# Designing a minibinder against a Cohnella DNA methyltransferase

The target is a DNA (cytosine-5-)-methyltransferase from Cohnella sp. AR92, a type of enzyme that methylates cytosine in DNA. The sequence used may represent a single domain.

Target sequence: MKALSLFSGIGGIDLACEWAGIETVAFCEREPFPQQVLKKHWPHVPIYDDVCTLTKERLEADGIGTIDLIHGGYPCQPYSLYGEREGAEDDRALWPEVCRLIETIRPSCFLV

The site spans helical residues Ile13, Ala16, Cys17, Trp19, Ala20, Trp95 and Ile102, strand residues Leu69 and Cys109 through Val112, and loop residues Met1, Ile22, Gln77, Pro107 and Ser108.

Starting binder, 65 residues: QSLLETMMRLYMLVTGASPDEIRVDRSGDVPVLTLRRADDEPERFPNGVVFMVPRDRPFRWFREQ

The predicted pose of the binder on its target:
Amino acid sequence: MKALSLFSGIGGIDLACEWAGIETVAFCEREPFPQQVLKKHWPHVPIYDDVCTLTKERLEADGIGTIDLIHGGYPCQPYSLYGEREGAEDDRALWPEVCRLIETIRPSCFLV
Amino acid sequence: QSLLETMMRLYMLVTGASPDEIRVDRSGDVPVLTLRRADDEPERFPNGVVFMVPRDRPFRWFREQ
Repeated sequence: MKALSLFSGIGGIDLACEWAGIETVAFCEREPFPQQVLKKHWPHVPIYDDVCTLTKERLEADGIGTIDLIHGGYPCQPYSLYGEREGAEDDRALWPEVCRLIETIRPSCFLV
Repeated sequence: QSLLETMMRLYMLVTGASPDEIRVDRSGDVPVLTLRRADDEPERFPNGVVFMVPRDRPFRWFREQ
């Protein structure tokens, strides 16, 4: 079972994936420090730096075919208890890109 | 090991939930399974929700369920 890790941070969910028998085949993380942590622990797994430019075609070009799980630690709750807030607009700008990846890659499941 | 068992294990590892705290929703016509804690309100607290998406069927995006 193969996973795409979005907003990966230092790979906490990806470590849990390994315990569950799920292989992470790609990370997407913008920040340089978490990227260095990911590269240290998963030196052979590609790290993409922008969810907005990540596509199924780009993954395939890098030799990544089937993805069964997409997970993201992104705060997908811009519609949380308080509804719209000033920070929610930035969160909403990234949410459509997550939806695009799910709809084009068509994983078996996702965890948000 | 089935897909459901794997996803339950992952959900428990990520959230710290025990098996007794997790509900599996199988009541819909679509073969979609949703994992959540027993006390969660699905409309308000969808954290760690897992949807089983068949590869050969149309995908519907659940935004607020």

Every structure and binding change here is computed, and none is measured. Each candidate makes substitutions in the binder and is compared with the running best. At first that is the starting design, which has no reliable modelled position on the target, so its contacts are unknown.

## Val49Ala/Phe59Ala

Two hydrophobic strand residues shrink to alanine. Does this leave predicted binding unchanged?

Prediction: yes, roughly unchanged, and the starting design stays. With neither version reliably placed, this says little about what these side chains could contribute once docked.

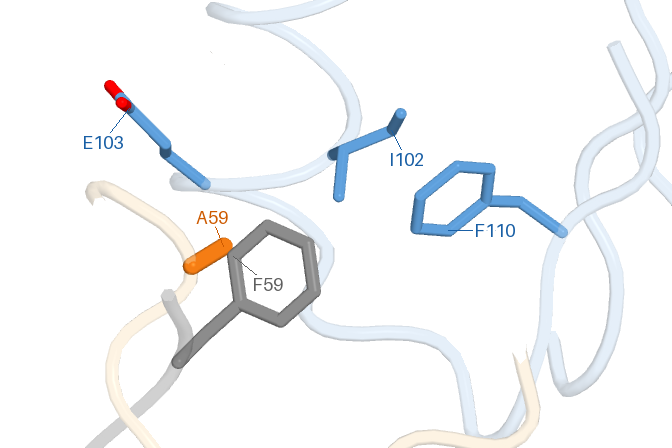
Binder Phe59Ala with target Ile102, Glu103 and Phe110; in close-ups the old side chain is gray, the new one orange and target residues blue. These views use one predicted model apiece and draw its polar contacts as dashes; the text goes by what most predictions agree on, which may be fewer bonds.

## Asn47Asp/Met52Glu/Asp56Asn

Two loop residues trade amide and acid, and a strand methionine becomes charged. Could this cost the binder some modelled grip?

Prediction: yes, the grip loosens. The placement remains uncertain, so no contact explains the decline.

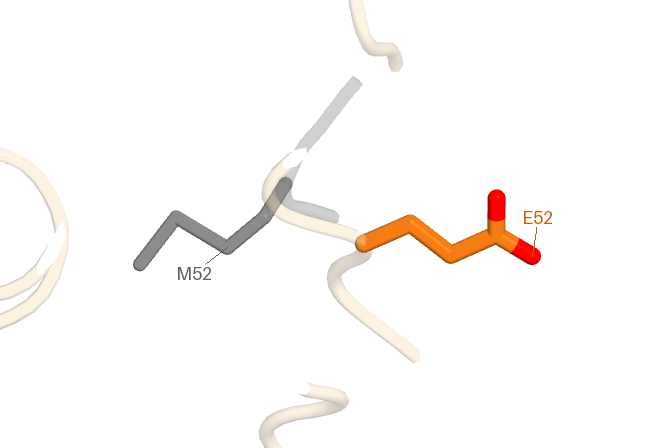
Binder Met52Glu, with the old binder overlaid on the new pose and no target residue close enough to draw.

## Leu3Phe/Tyr11Arg/Pro46Ala/Asn47His

The helix gains a ring at position 3 and swaps one for a charge at 11, while two loop residues change. Claim: predicted binding stays about equal. True or false?

Prediction: false; the candidate binds worse and finds no dependable pose. Losing proline may loosen the loop, but no substitution is isolated.

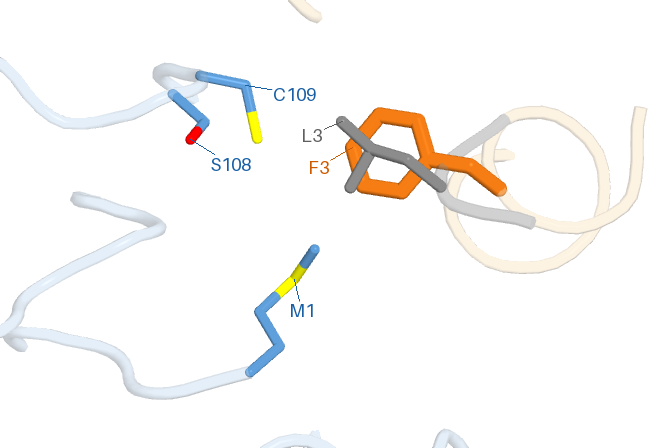
Binder Leu3Phe with target Met1, Ser108 and Cys109.

## Phe45Ser/Glu64Ser

Serine replaces a strand aromatic and an acid near the binder's end. Is computed binding left unchanged?

Prediction: yes, about the same. The candidate has no settled pose and is not kept.

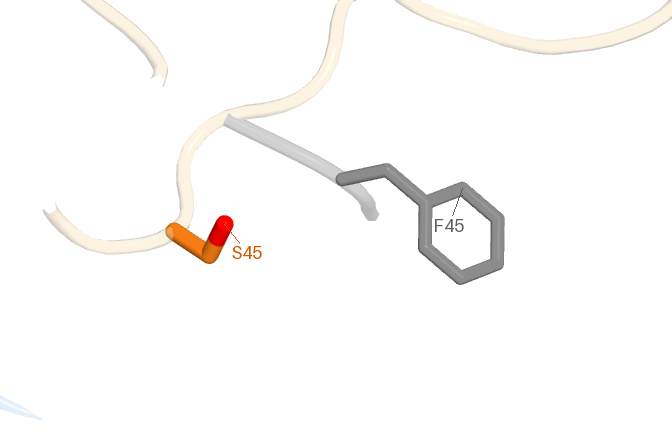
Binder Phe45Ser, old binder superimposed on the new pose, with no target residue in drawing range.

## Val49Lys/Phe51Val/Val53Ala

One strand gains a charge and loses hydrophobic bulk. Could the predicted grip suffer?

Prediction: yes, it weakens. These alternating positions probably share a strand face, whose packing may be disturbed, though no trustworthy complex confirms it.

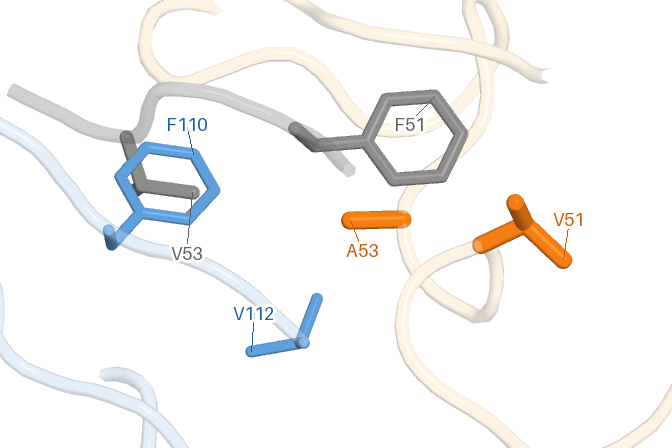
Binder Val53Ala and Phe51Val with target Phe110 and Val112, the old binder overlaid on the new pose.

## Met7Phe/Asn47Asp/Arg55Lys/Glu64Arg

A flexible helix residue becomes aromatic, alongside three polar loop changes. Claim: candidate and running best bind about equally in the model. True or false?

Prediction: false; the candidate binds worse. Its docking is too uncertain to reveal why.

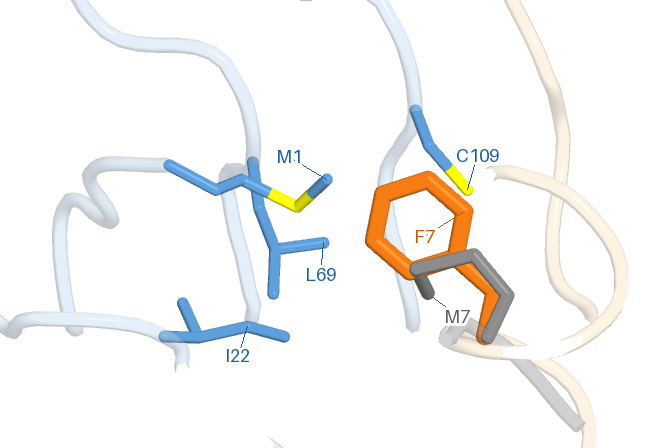
Binder Met7Phe with target Met1, Ile22, Leu69 and Cys109.

## Phe51Tyr/Arg55Asp

A strand ring gains a hydroxyl, and a loop charge reverses. Does predicted binding stay where it was?

Prediction: yes, essentially unchanged. No convincing pose emerges, and the starting design remains the running best.

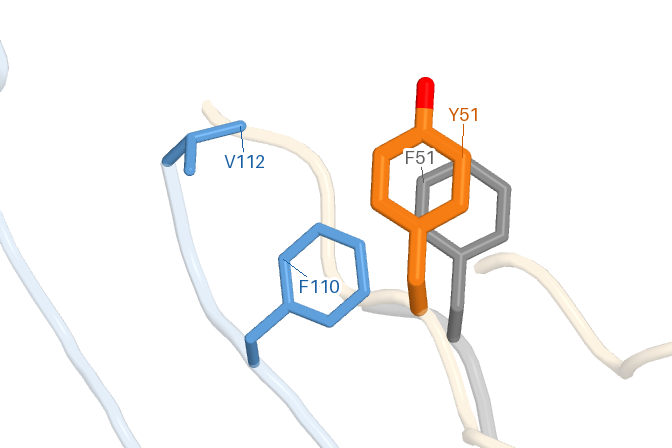
Binder Phe51Tyr with target Phe110 and Val112.

## Leu13Pro/Val49Ile/Val50Ser/Phe51Leu

Proline enters the helix, and three consecutive strand residues change. Could this cost some computed grip?

Prediction: yes, the grip loosens, with the pose unresolved. Proline lacks the backbone NH that a helix uses for hydrogen bonding, making it a plausible but unproven cause.

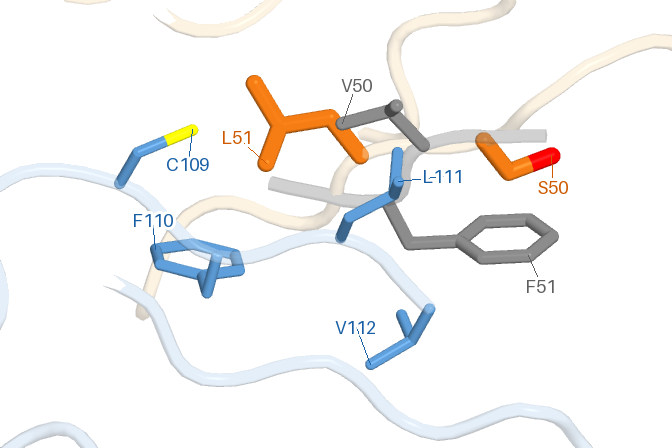
Binder Val50Ser and Phe51Leu with target Cys109 through Val112, the old binder overlaid on the new pose.

## Pro46Val/Trp61Tyr/Glu64Asp

A loop proline becomes valine, a strand aromatic shrinks, and an acid shortens. Claim: predicted binding is about equal. True or false?

Prediction: true, about equal. There is still no reliable interface to interpret, and the substitutions are dropped.

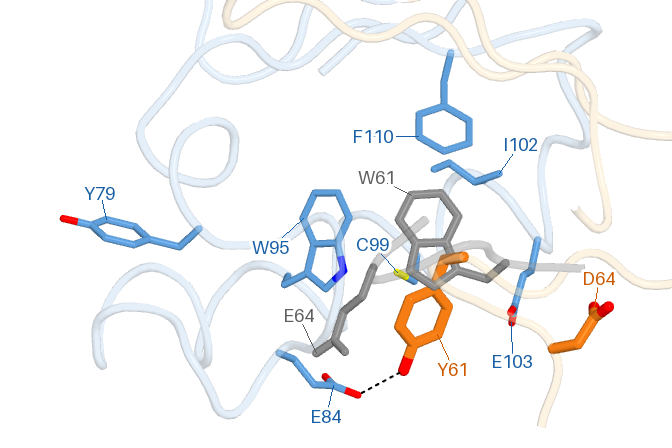
Binder Trp61Tyr and Glu64Asp with target residues including Trp95, Ile102 and Phe110.

## Leu10Phe/Arg55Val

A helix leucine grows into a ring, and a loop loses a positive charge. Does this leave modelled binding unchanged?

Prediction: no, binding goes down. Without a credible pose, the cause stays open.

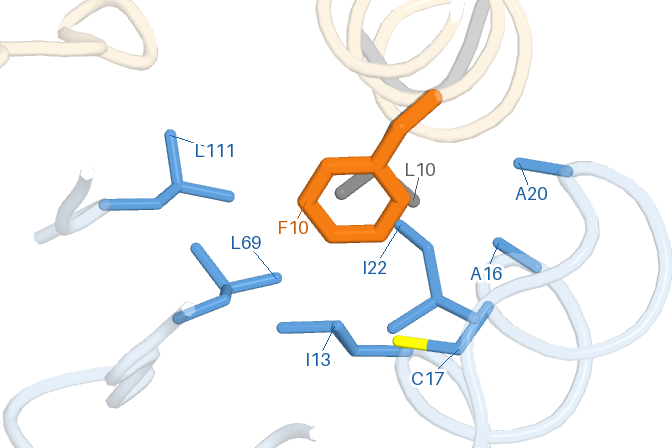
Binder Leu10Phe with target residues including Ala16, Cys17 and Leu111.

## Leu3Arg/Thr6Arg/Glu43Phe/Val49Ala

The helix gains two arginines, a strand acid turns aromatic, and a strand valine shrinks. Could the expected grip slip?

Prediction: yes, it slips. The binder remains unplaced, and the result judges the combination rather than any one member.

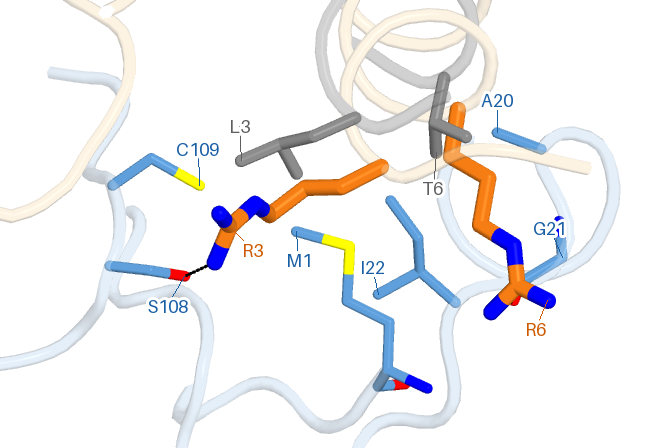
Binder Thr6Arg and Leu3Arg with target residues including Met1, Ile22 and Ser108.

## Gln1Trp/Thr6Val/Arg55Asn

The first residue and a helix threonine become hydrophobic, while a loop arginine turns neutral. Claim: computed binding is about equal. True or false?

Prediction: false; the candidate binds worse. The added hydrophobic surface brings no definite pose, and the starting design stays.

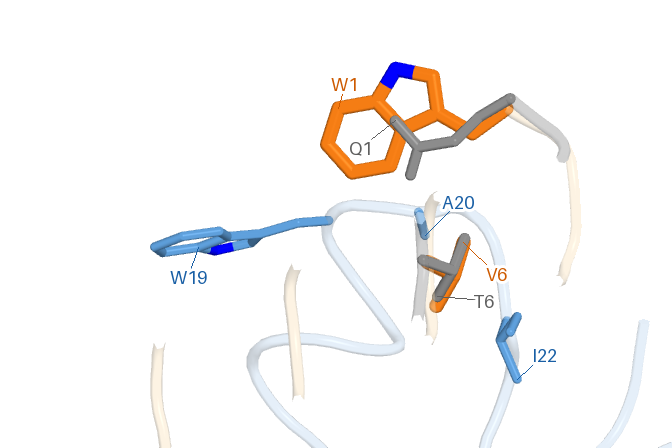
Binder Thr6Val and Gln1Trp with target Trp19, Ala20 and Ile22, the old binder overlaid on the new pose.

## Asp56Asn/Arg57Gly/Arg60Ile

Two loop residues lose their charges, and an arginine in the last strand becomes isoleucine. Is predicted binding left unchanged?

Prediction: no, binding goes up greatly, and all three substitutions enter the running best. The binder now docks with confidence, its Ile60 resting against target Leu111. Isoleucine favors strands and suits a nonpolar neighbor better than arginine does, so it is a likely contributor. Binder Asn56 and Gly57 make no lasting target contact, but may help by reshaping the preceding loop.

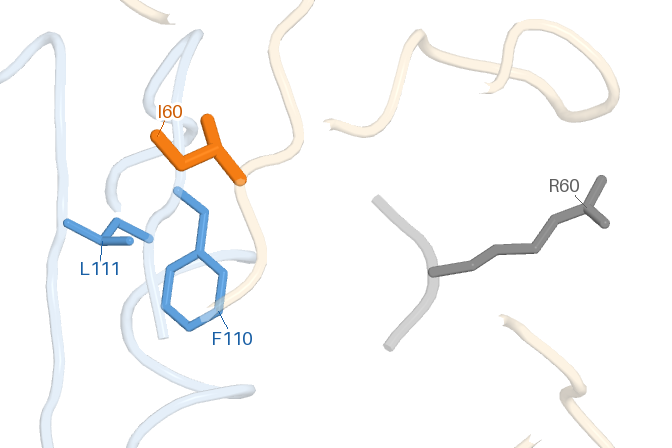
Binder Arg60Ile with target Phe110 and Leu111, the old binder overlaid on the new pose.

## Val14Ile/Phe45Leu/Pro58Val/Phe59Tyr

In the running best, helix residue Val14 grazes target Ile13, Ala16 and Leu111, and strand residue Phe45 lies against target Pro78. Binder Pro58, in a loop, brushes target Leu111 and Val112. Binder Phe59 packs against target Phe110 and Val112, and forms a backbone hydrogen bond with the latter. Could these substitutions cost some modelled grip?

Prediction: yes, the grip loosens drastically, and the reliable pose disappears. Each change looks modest, but together they alter several parts of the interface, so the cause cannot be singled out.

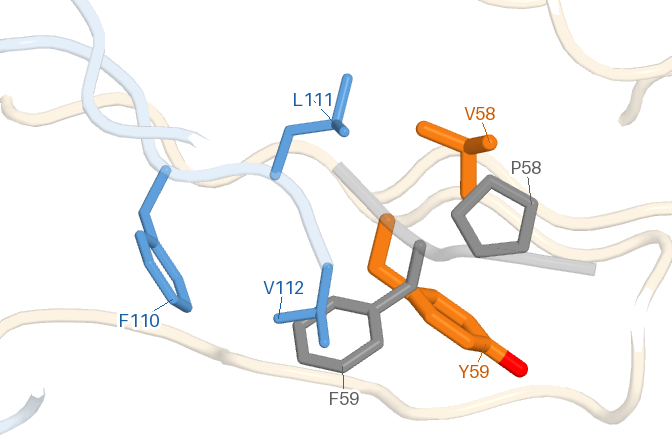
Binder Phe59Tyr and Pro58Val with target Phe110, Leu111 and Val112.

## Leu3Arg/Arg37Asp

Binder Leu3, on the helix, touches target Cys109; binder Arg37, in a loop, has no persistent target contact. Claim: candidate and running best have about equal predicted binding. True or false?

Prediction: false; the candidate binds better and becomes the running best. Binder Arg3 packs against target Met1 and Cys109 and hydrogen-bonds to target Ser108. Its long stem probably preserves leucine's packing while its tip adds a polar contact. Binder Phe59 also reaches target Pro78, while binder Asp37 stays off the interface, its share unknown. Leu3Arg appeared earlier in an unfavorable combination, so context seems to matter.

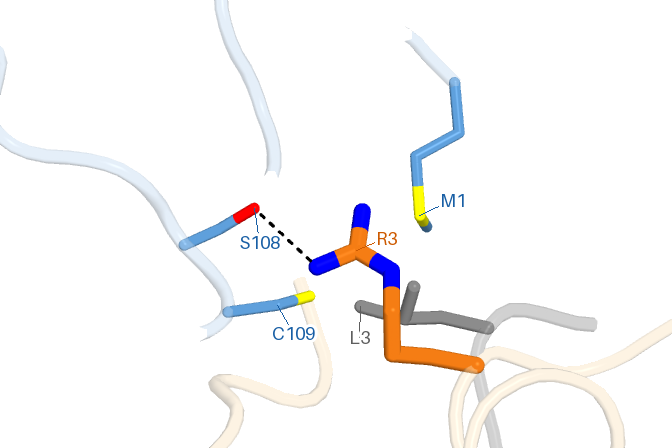
Binder Leu3Arg with target Met1, Ser108 and Cys109.

## Leu10Phe/Glu43Arg/Phe45Tyr/Phe59Gln

Binder Leu10 sits against target Ala16, Cys17 and Leu111. On the binder's strands, Glu43 touches target Pro78, Phe45 meets target Trp95 and Phe110, and Phe59 packs against target Pro78, Phe110 and Val112. Do these substitutions leave computed binding unchanged?

Prediction: no, binding goes down, and the pose shifts. Binder Phe10 additionally reaches target Ile13, Ile22 and Leu69, and binder Arg9 hydrogen-bonds to the backbone of target Ala20. However, binder Arg43 and Tyr45 hold no steady contact, binder Pro46 leaves target Cys99, and binder Gln59 keeps only the backbone bond to target Val112. Lost nonpolar packing along the strands probably outweighs the helix's gains.

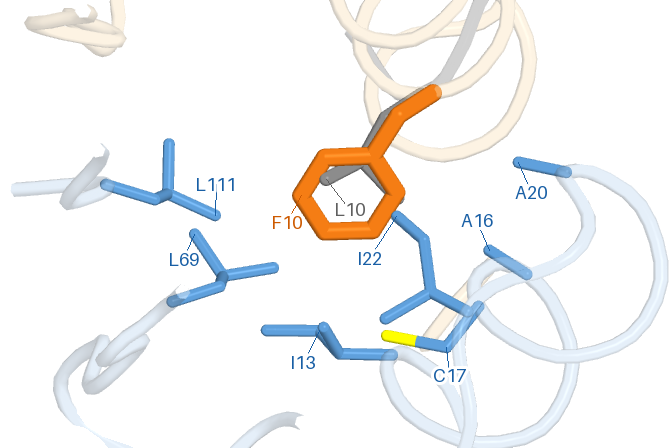
Binder Leu10Phe with target Ile13, Ala16, Cys17, Ala20, Ile22, Leu69 and Leu111.

## Pro58Val/Phe59Tyr

Binder Pro58 lightly touches target Leu111 and Val112, while binder Phe59 retains its packing on target Pro78, Phe110 and Val112 and its backbone bond. Could this pair alone cost some predicted grip?

Prediction: yes, the grip loosens severely, and the docking becomes unreliable. The pair is therefore enough to disrupt this interface. Proline may position the following strand, or tyrosine's hydroxyl may fit poorly among nonpolar neighbors. Polarity alone seems insufficient, since the candidate with Gln59 still docked.

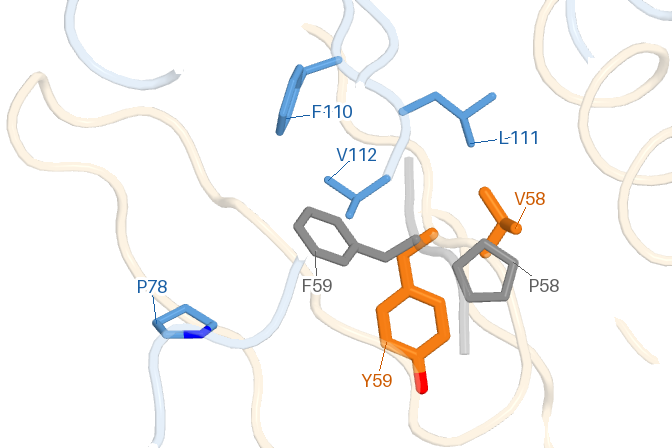
Binder Phe59Tyr and Pro58Val with target Pro78, Phe110, Leu111 and Val112.

## Pro31Tyr/Ala38Asp/Asp40Pro/Glu43Phe

Binder Pro31, in a strand, and Ala38 and Asp40, in a loop, have no regular target contact. Binder Glu43 touches target Pro78. Claim: modelled binding stays about equal. True or false?

Prediction: false; the candidate binds better, and all four substitutions are carried forward. Binder Phe43 now lies against target Trp95, an aromatic pairing that plausibly buries more nonpolar surface than glutamate could. The other three remain off the interface but might affect the fold. Binder Val14 settles against target Ile13, while binder Pro46 and Phe59 lose target Cys99 and Pro78, respectively.

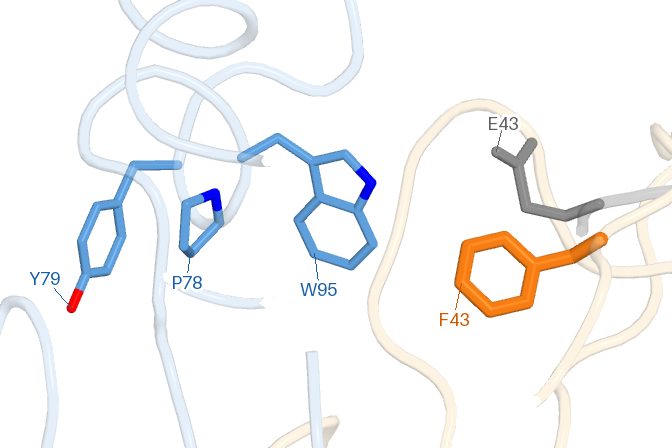
Binder Glu43Phe with target Pro78, Tyr79 and Trp95.

## Ser27Asp/Thr34Ser

Neither of these binder strand residues keeps contact with the target. Does changing them leave predicted binding unchanged?

Prediction: yes, about the same, so the running best stays. The replacements also make no steady contact, which likely explains the tolerance.

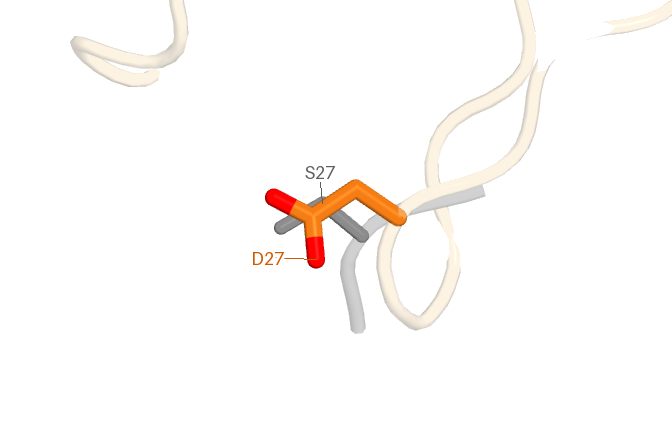
Binder Ser27Asp, with no target residue near enough to draw.

## The overall best design

The best design carries Leu3Arg/Pro31Tyr/Arg37Asp/Ala38Asp/Asp40Pro/Glu43Phe/Asp56Asn/Arg57Gly/Arg60Ile. It has a confidently modelled interface and is predicted to bind far better than the start.

Final sequence: QSRLETMMRLYMLVTGASPDEIRVDRSGDVYVLTLRDDDPEPFRFPNGVVFMVPRNGPFIWFREQ

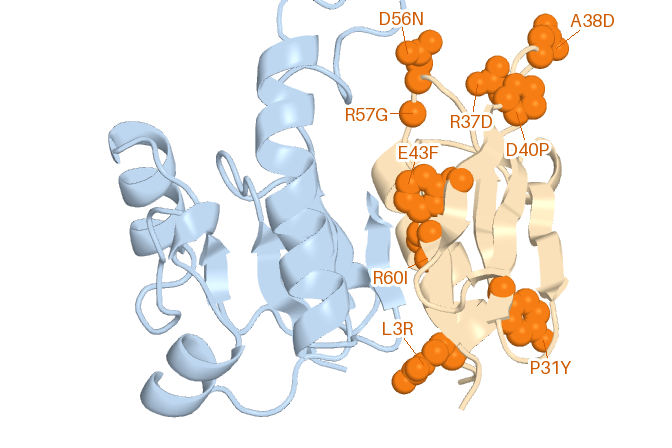
The final complex, with the target pale blue, the binder pale orange and side chains that differ from the start as orange spheres.

## What this target wants from a binder

The predictions favor a binder strand paired with the target's Ser108 to Val112 stretch. Backbone hydrogen bonds join binder Phe59, Trp61 and Arg63 to target Val112, Phe110 and Ser108, respectively. Hydrophobic side chains reinforce the pairing: binder Phe59 on target Val112, Ile60 on target Leu111, Trp61 on target Phe110, and Phe62 on target Cys109.

They also favor a largely nonpolar helix face. Binder Leu10, Leu13 and Val14 cover target Ile13, Ala16, Cys17, Trp19 and Leu111, while binder Thr6, Met7 and Arg9 pack against target Met1, Ala20, Ile22 and Cys109. At position 3, arginine offers both packing and a hydrogen bond to target Ser108. Nearby, aromatic binder Phe43 meets target Trp95, and binder Phe45 and Pro46 cover target Phe110.

The predictions disfavor Pro58Val/Phe59Tyr most clearly, and also the combination that puts more polar side chains at 45 and 59, arginine at 43 and a bulkier one at 10. Because substitutions came in groups, these preferences are firmer for the combinations than for any single residue.